Antibody variants against an ArnR1-like winged helix-turn-helix protein

A surface crowded with lysine and arginine poses an awkward chemical problem, because these long, flexible side chains are costly to hold still and to strip of water. The site on this ArnR1-like winged helix-turn-helix domain-containing protein, from the DPANN group, mixes them with acidic and nonpolar residues.

Target sequence: MARDKTDIICDVLQIISKKGGSIKPTRLMYGSNLSHKQMKLYTEEMIKKSWIKKIENNEKQLIEITDNGRRILEKLLEMREFEITMGLRRTEE

Starting antibody Fv: VH: QVQLVQSGAEVKKPGASVKVSCKASGYTFTFWEIHWVRQAPGQGLEWMGYIWPYRGDTKYNEKFKGKATMTSDTSASTAYMELSSLRSDDTAVYYCAREGSGDVLSFLYWGQGTTVTVSS VL: DIVMTQSPSTLSASVGDRVTITCKASQSVYDDLAWYQQKPGKAPKLLISDETSLLSGVPSRFSGSGSGTEFTLTISSLQPDDFATYFCQQDYKNPYTFGQGTKLEIK

In silico complex, binder last:
């Protein structure tokens, strides 16, 4: 039902990654179905882990995925695919 | 600089298939979705879907499911779109496109277009 | 699907005129609205992203306004290079959808 923390982190990293590695915070929040409170919580934690960072481009605040973030995303996606293949996770297209 | 270069025009008979290519350069190919957009005469632009080359993940506009198949070859930095069971109303210009960086969420980069003509 | 409706379909104007093109969405797309210019035989060119953000290299006579369901593209003083077809597009929700276009012709 509700996504656990790992699923949220995977969704956040995937959205940033497939849009070229950076994104507006508001678009990330809407795309990942996070509240403002959740957005702050998750981005602060992921910044501490060096998976994402905040950058500024032409007066705009952006969130950027790091190389470490892409490596973590790769592992999380592999795990999700394994769970689907083994029938341990529903496919939610 | 980002460039998307598409394969040349195609003329096909109804029932045939066609595969359009889109060769990307100037950026890391696996970091970006490649979108496909068609433009039929008098109908404007229609979004067909995208492929994310990193894992081959696709998203299709329901209108084109079963008609279009999007693939990629990361070693060649090339995206492909195959159209099957062609009909005359598949006649259009087909574009590949990429969004801009983070704060430019719209199609900033376009291929030159590939005209597909389906005629008896 | 979100239907994007442009008006007018064709607009005749003279160099120096101020022109306005309207785009209406069948539901709110917030600020996720882009404008493109297209000349015959060429791919669309992005003019405005996020309804008001003018792309680098696009003349300042182009501006966008609106939000939610109603948007306008304004050209404050038409130049010869501006005669083209213009499309709006929502990129809020899949499938992304475009307006049918407005052809801007010289009077």
């Amino acid at each position: 039902m509700a996504r656990d923390k790992t699923d949220i982190i995977c969704d956040v990293l995937q959205i940033i990654s497939k849009k070229g590695g950076s994104i507006k915070p508001t678009r990330l929040m809407y795309g990942s179905n996070l509240s403002h409170k959740q957005m702050k919580l998750y981005t602060e934690e992921m910044i501490k882990k060096s998976w994402i960072k905040k950058i500024e481009n032409n007066e705009k605040q952006l969130i950027e995925i790091t190389d470490n973030g892409r490596r973590i995303l790769e592992k999380l996606l592999e795990m999700r695919e394994f769970e689907i293949t083994m029938g341990l996770r529903r496919t939610e297209e | 600089q980002v460039q998307l270069v598409q394969s040349g025009a195609e003329v096909k008979k109804p029932g045939a298939s066609v595969k359009v290519s889109c060769k990307a350069s100037g950026y890391t190919f696996t970091f970006w979705e490649i979108h496909w957009v068609r433009q039929a005469p008098g109908q404007g632009l229609e979004w067909m879907g995208y492929i994310w080359p990193y894992r081959g993940d696709t998203k299709y506009n329901e209108k084109f499911k079963g008609k279009a198949t999007m693939t990629s070859d990361t070693s060649a930095s090339t995206a492909y779109m195959e159209l099957s069971s062609l009909r005359s109303d598949d006649t259009a210009v087909y574009y590949c496109a990429r969004e801009g960086s983070g704060d430019v969420l719209s199609f900033l980069y376009w291929g030159q277009g590939t005209t597909v003509t389906v005629s008896s | 699907d979100i239907v994007m409706t442009q008006s007018p379909s064709t607009l005749s104007a003279s160099v120096g005129d101020r022109v306005t093109i309207t785009c209406k969405a069948s539901q709110s797309v917030y600020d996720d609205l882009a404008w493109y210019q297209q000349k015959p035989g060429k791919a669309p060119k992005l003019l405005i992203s996020d309804e008001t953000s003018l792309l680098s290299g696009v003349p300042s006579r182009f501006s966008g306004s609106g939000s939610g369901t109603e948007f306008t593209l304004t050209i404050s003083s038409l130049q010869p290079d501006d005669f083209a077809t213009y499309f709006c597009q929502q990129d809020y929700k899949n499938p992304y959808t475009f307006g049918q276009g407005t052809k801007l012709e010289i009077k």

Numbering runs sequentially along each chain. All structures and binding outcomes here come from computed models of the complex, not from measurement.

Round 1 combines heavy-chain p.Arg55Glu, p.Glu99Asp and p.Leu105Val, and is predicted to weaken binding greatly. Beforehand, Arg55 pairs with target Glu81, Glu99 pairs with target Lys19, and Leu105 rests against target Lys24 and Arg27. The variant cannot be placed reliably. Charge repulsion and shortened reach are plausible causes, but no single edit can be blamed.

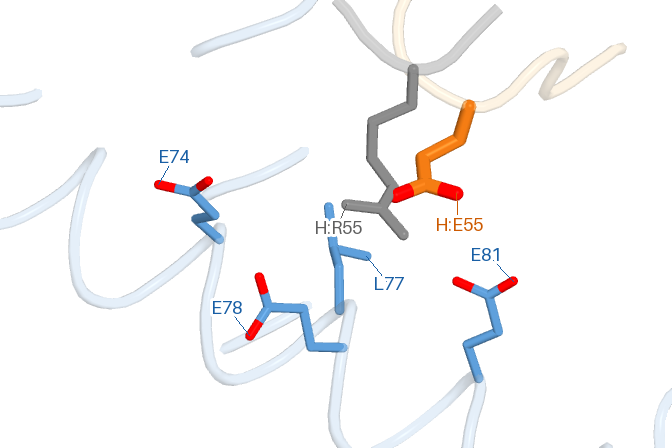
Heavy-chain p.Arg55Glu is shown with the old side chain gray, the new one orange, and target residues including Leu77 and Glu81 blue. These views use one predicted model apiece and draw its polar contacts as dashes; the description keeps to bonds found in a majority of the models.

Round 2 makes heavy-chain p.Phe31Tyr and p.Gly102Asn, leaving predicted binding about the same. Like phenylalanine, Tyr31 forms a backbone hydrogen bond with target Gly20 and lies against target Arg70. Asn102 loses glycine's backbone hydrogen bond to target Ser22. The start remains the running best.

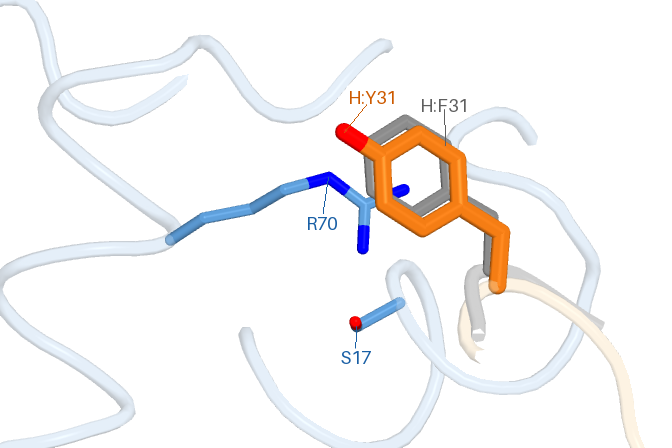
Heavy-chain p.Phe31Tyr is shown with target Ser17 and Arg70.

In round 3, heavy-chain p.Phe31Arg with light-chain p.Tyr96Leu is neither favored nor disfavored by the calculation. Arg31 keeps the contacts with target Gly20 and Arg70, despite the neighboring positive charges. Leu96 gives up only glancing contact with target Lys19 and Arg27. Neither edit is kept.

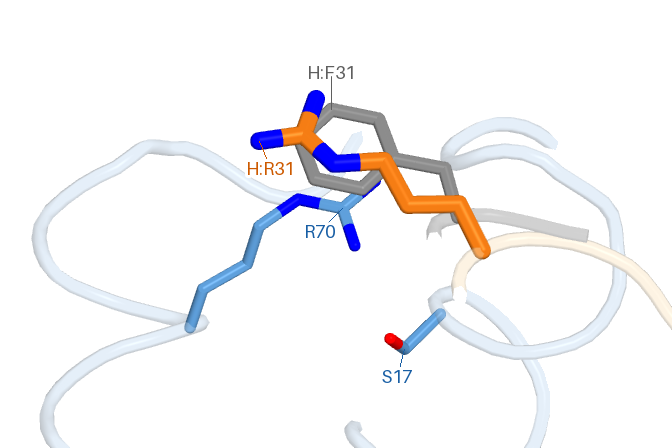
Heavy-chain p.Phe31Arg is shown with target Ser17 and Arg70.

Round 4 tries heavy-chain p.Arg55Asp, and the modelled interface deteriorates. This CDR-H2 position loses its salt bridge to target Glu81 and most of its packing on target Leu77. A new bridge from heavy-chain Asp57 to target Lys18 does not compensate, suggesting that the patch suits a long, positive side chain.

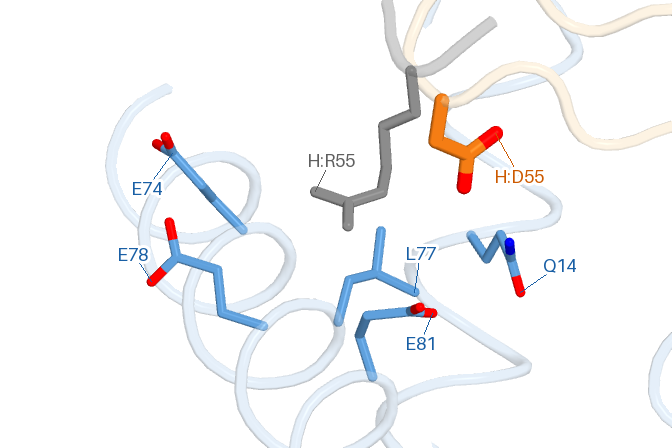
Heavy-chain p.Arg55Asp appears with target Gln14, Leu77 and Glu81.

Round 5, heavy-chain p.Gly102Arg, makes little computed difference and is set aside. The backbone bond to target Ser22 disappears and arginine merely grazes target Leu62, so that bond appears dispensable.

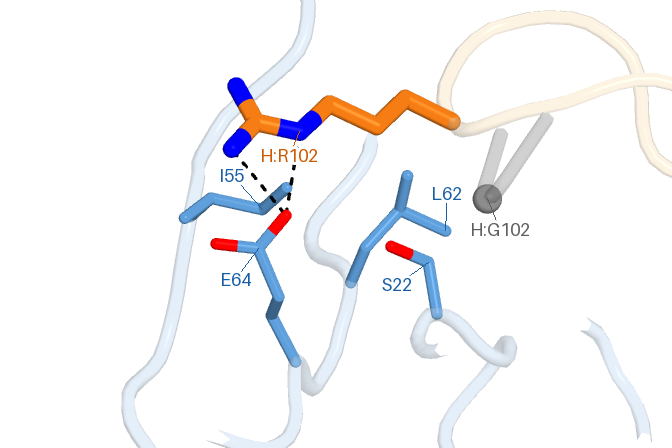
Heavy-chain p.Gly102Arg appears with target Ser22 and Leu62, the old binder overlaid on the new pose.

Round 6 tries heavy-chain p.Leu105Gln, which is predicted to strengthen binding. At this CDR-H3 position, leucine only packs against target Lys24 and Arg27. Glutamine retains that packing, reaches target Ile23, and hydrogen-bonds to Arg27 through both backbone and side chain, probably seating the loop better on this polar surface. The variant becomes the running best.

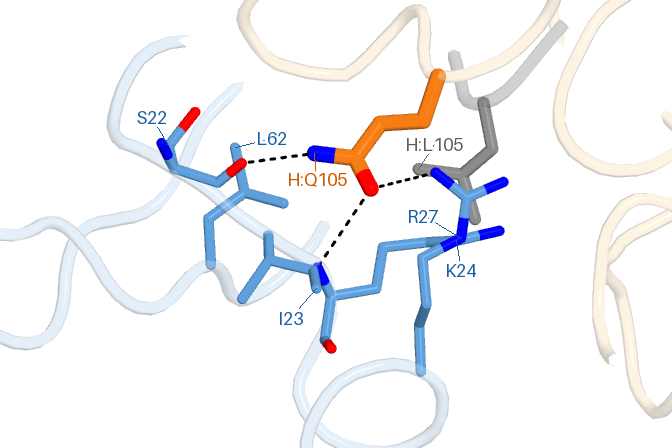
Heavy-chain p.Leu105Gln is shown with target Ile23, Lys24 and Arg27.

With light-chain p.Asp50Phe in round 7, the modelled interface holds level. CDR-L2 trades salt bridges to target Lys24 and Lys60 for packing on those residues and target Leu62. Light-chain Asp31 now pairs with Lys60, and light-chain Tyr30 and Asp32 engage target Thr26, while heavy-chain Gln105 loses a hydrogen bond to target Arg27. Gains and losses seem to cancel, and Asp50 stays.

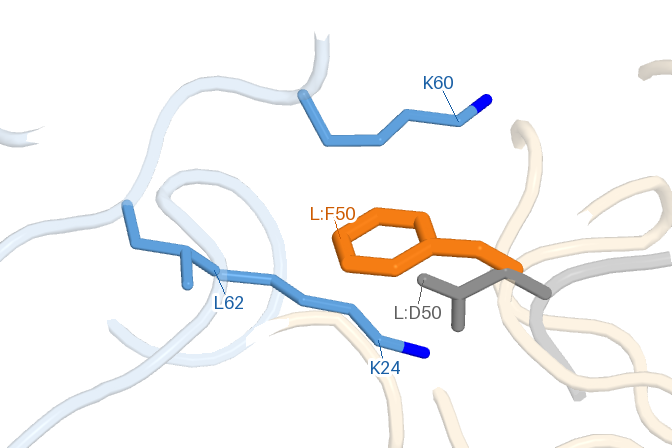
Light-chain p.Asp50Phe is shown with target Lys24, Lys60 and Leu62.

Round 8 pairs heavy-chain p.Asp103Phe and p.Gln105Ile, giving a variant about as likely to bind, by the model. Phe103 exchanges a hydrogen bond to target Asn58 for broader packing that includes target Lys60 and Leu62. Ile105 loses the side-chain bond to target Arg27 but keeps the backbone one. Nonpolar contact may offset the polar losses. Neither edit is retained.

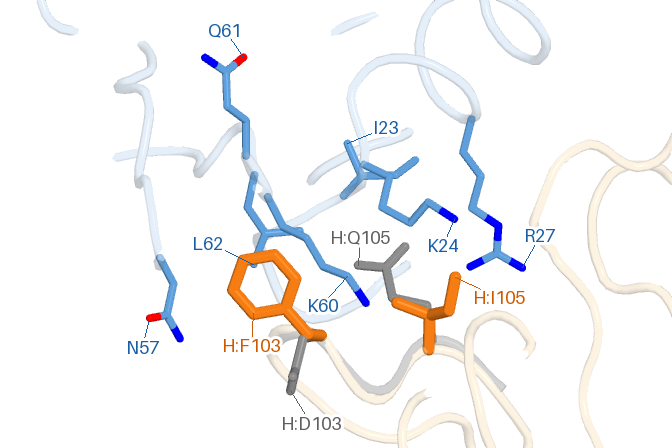
Heavy-chain p.Asp103Phe and p.Gln105Ile appear with target Lys24, Arg27, Lys60 and Leu62.

Round 9, heavy-chain p.Glu99Lys, is strongly disfavored by the calculation. Glu99 in CDR-H3 forms salt bridges with target Lys19 and Arg27, whereas the lysine variant finds no dependable binding orientation. A positive charge between these basic residues probably turns attraction into repulsion.

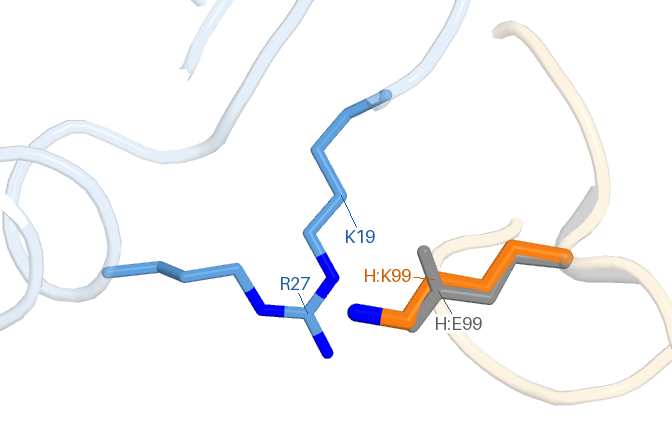
Heavy-chain p.Glu99Lys appears with target Lys19 and Arg27, the variant overlaid on the earlier pose.

Round 10 combines heavy-chain p.Tyr54Val, p.Arg55Phe and p.Asp103Pro, and is predicted to weaken binding. Val54 loses the hydrogen bond to target Glu74, and Pro103 the one to target Asn58. Phe55 still leans on target Leu77 but cannot pair with target Glu81. The lost polar contacts probably matter, though their shares cannot be separated.

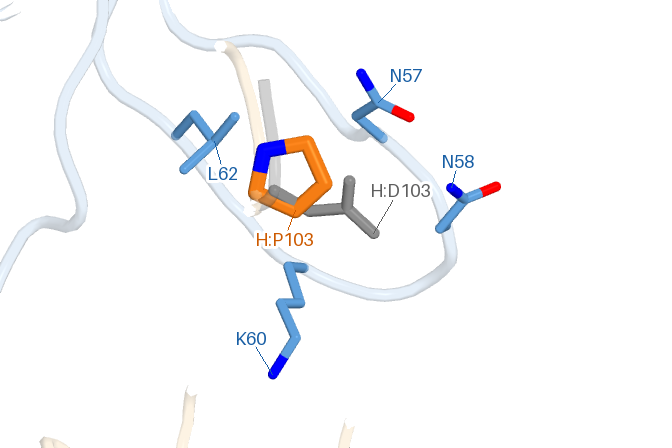
Heavy-chain p.Asp103Pro is shown with target Asn57 and Asn58.

With heavy-chain p.Phe31Pro in round 11, the modelled interface deteriorates sharply. The backbone bond to target Gly20 and the packing on target Arg70 vanish, and heavy-chain Glu33 and Tyr50 lose their hydrogen bonds to target Lys18. Proline lacks an amide hydrogen and restricts the backbone, so it probably disturbs how CDR-H1 lies along the target.

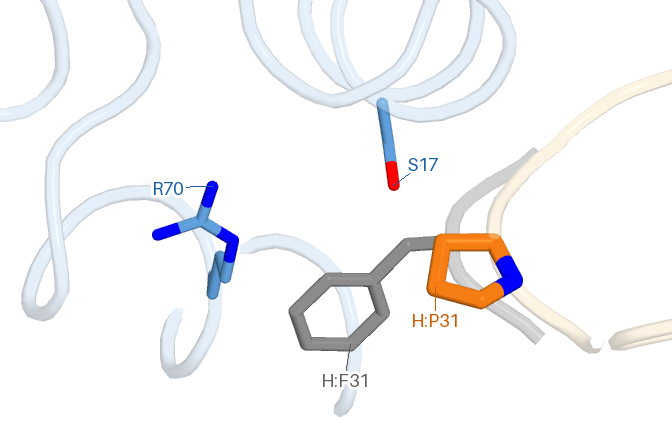
Heavy-chain p.Phe31Pro is shown with target Ser17 and Arg70.

Round 12 joins heavy-chain p.Phe31Val to light-chain p.Ser53Thr and p.Tyr92Phe, and the variant is less likely to bind, by the model. Val31 touches target Gly20 without the backbone bond and no longer reaches target Arg70. Thr53 loses a faint contact with target Lys60, while Phe92 settles against target Tyr30. The short, branched valine is the likeliest cause, although it is not tested alone.

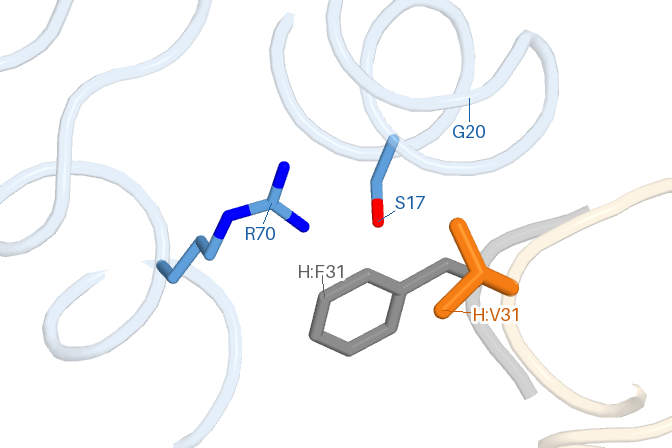
Heavy-chain p.Phe31Val appears with target Ser17, Gly20 and Arg70.

In round 13, heavy-chain p.Trp52Val is disfavored by the calculation. The CDR-H2 tryptophan spans target Gln14, Ser17 and Lys18, whereas valine reaches only Lys18. Heavy-chain Glu33 gains a salt bridge to that lysine, but this apparently cannot replace a broad ring covering the helix.

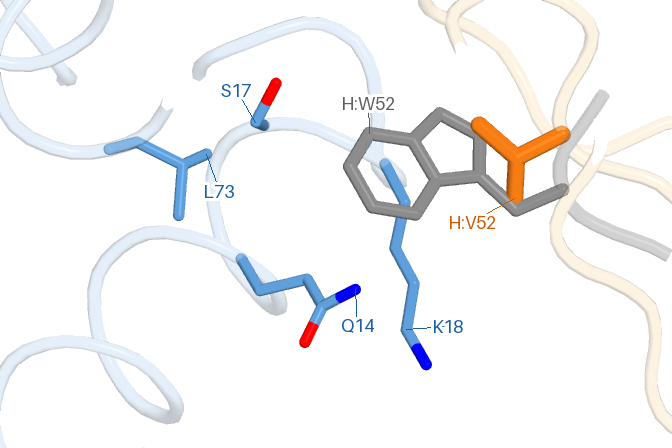
Heavy-chain p.Trp52Val appears with target Gln14, Ser17 and Lys18.

Round 14 pairs heavy-chain p.Phe31Tyr with light-chain p.Tyr30Ala, and the modelled interface improves. The contacts do not explain why: Tyr31 meets target Gly20 and Arg70 as before, and light-chain position 30 has no lasting contact in either form. Both edits enter the running best.

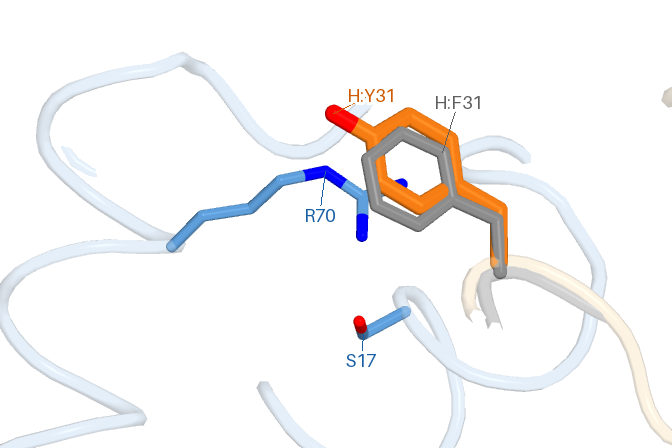
Heavy-chain p.Phe31Tyr is shown with target Ser17 and Arg70.

In round 15, heavy-chain p.Tyr31Phe with light-chain p.Tyr96Ile is predicted to weaken binding. Position 31 keeps its contacts, but CDR-L3 loses the hydrogen bond that Tyr96 now makes to target Arg27. Light-chain Asp91 gains a salt bridge to that arginine. The missing Tyr96 hydroxyl may be responsible, since in round 3 that residue had no such bond to lose, but either edit could contribute.

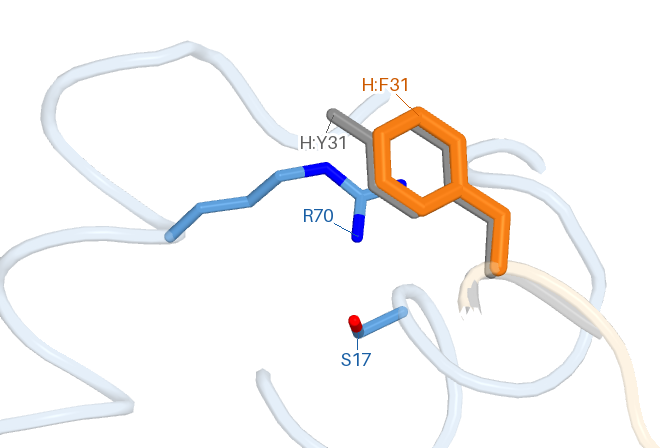
Heavy-chain p.Tyr31Phe is shown with target Ser17 and Arg70.

Round 16, light-chain p.Tyr92Leu, leaves predicted binding essentially unchanged. Leucine keeps the CDR-L3 contact with target Tyr30 and adds target Thr26, while heavy-chain Gln105 gains a hydrogen bond to the backbone of target Lys24. The extra contacts bring no clear benefit, and the running best stands.

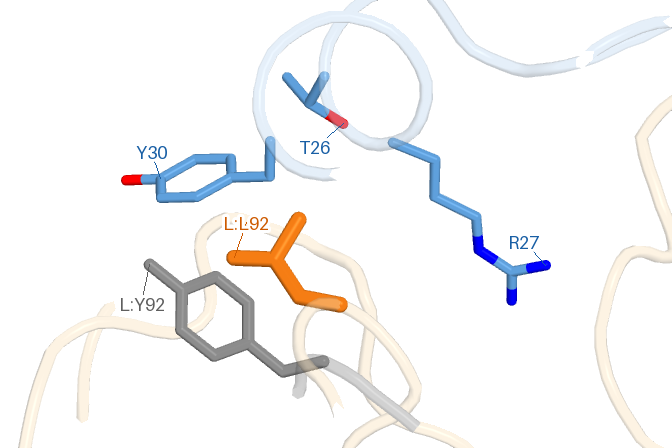
Light-chain p.Tyr92Leu appears with target Thr26, Arg27 and Tyr30.

Round 17 combines heavy-chain p.Tyr31Arg with light-chain p.Ala30Tyr and p.Tyr92Leu, and the calculation favors it. Arg31 preserves the contacts with target Gly20 and Arg70. Light-chain Tyr30 and Leu92 both lie against target Thr26 and Tyr30, and the restored tyrosine hydrogen-bonds to the target's tyrosine. Light-chain Asp32 also engages target Thr26 and Arg27. The light-chain edits may cooperate on this helix, though no variant isolates that effect. All three edits are carried forward.

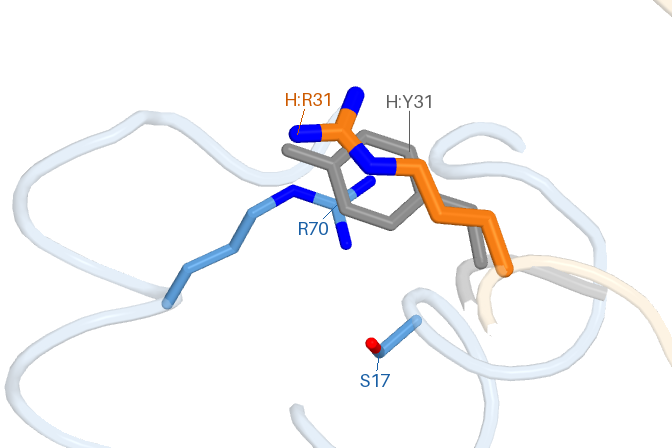
Heavy-chain p.Tyr31Arg is shown with target Ser17 and Arg70.

Round 18 makes heavy-chain p.Arg31Phe and light-chain p.Tyr30Asp, and the variant is less likely to bind, by the model. Phe31 keeps its contacts while removing the like charge beside target Arg70. Asp30 only brushes target Thr26 and Tyr30, and heavy-chain Gln105 loses hydrogen bonds to target Ser22, Lys24 and Arg27. Losing the CDR-L1 ring is a plausible cause, though the edits are not separated.

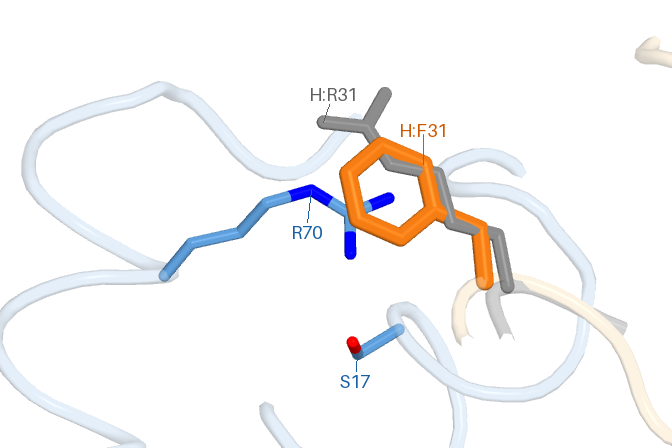
Heavy-chain p.Arg31Phe is shown with target Ser17 and Arg70.

The overall best is the round 17 design, which the calculation favors over the start by a large margin. Its confidently modelled complex carries three net edits: heavy-chain p.Phe31Arg and p.Leu105Gln, and light-chain p.Tyr92Leu.

Its sequence: VH: QVQLVQSGAEVKKPGASVKVSCKASGYTFTRWEIHWVRQAPGQGLEWMGYIWPYRGDTKYNEKFKGKATMTSDTSASTAYMELSSLRSDDTAVYYCAREGSGDVQSFLYWGQGTTVTVSS VL: DIVMTQSPSTLSASVGDRVTITCKASQSVYDDLAWYQQKPGKAPKLLISDETSLLSGVPSRFSGSGSGTEFTLTISSLQPDDFATYFCQQDLKNPYTFGQGTKLEIK

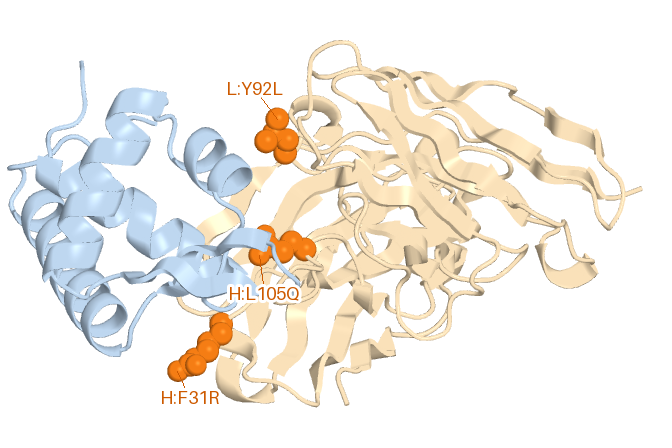
The whole final complex shows the target in pale blue and the binder in pale orange, with side chains that differ from the start as orange spheres.

The predictions favor a binder that answers this target's charges, with glutamate at heavy-chain 99 for target Lys19 and Arg27, and arginine at heavy-chain 55 for target Leu77 and Glu81. They favor tryptophan at heavy-chain 52 to cover the helix. Heavy-chain 31 should keep its backbone bond to target Gly20 and reach target Arg70, as phenylalanine, tyrosine and arginine all do. Glutamine is preferred over leucine at heavy-chain 105. On the light chain, the best model sets Tyr30 and Leu92 against target Thr26 and Tyr30, with Tyr96 hydrogen-bonding to target Lys19 and Arg27. Heavy-chain 102 and light-chain 50 appear more tolerant. The calculations argue against charge reversal at heavy-chain 55 or 99, a small side chain at heavy-chain 52, and proline, and possibly valine, at heavy-chain 31.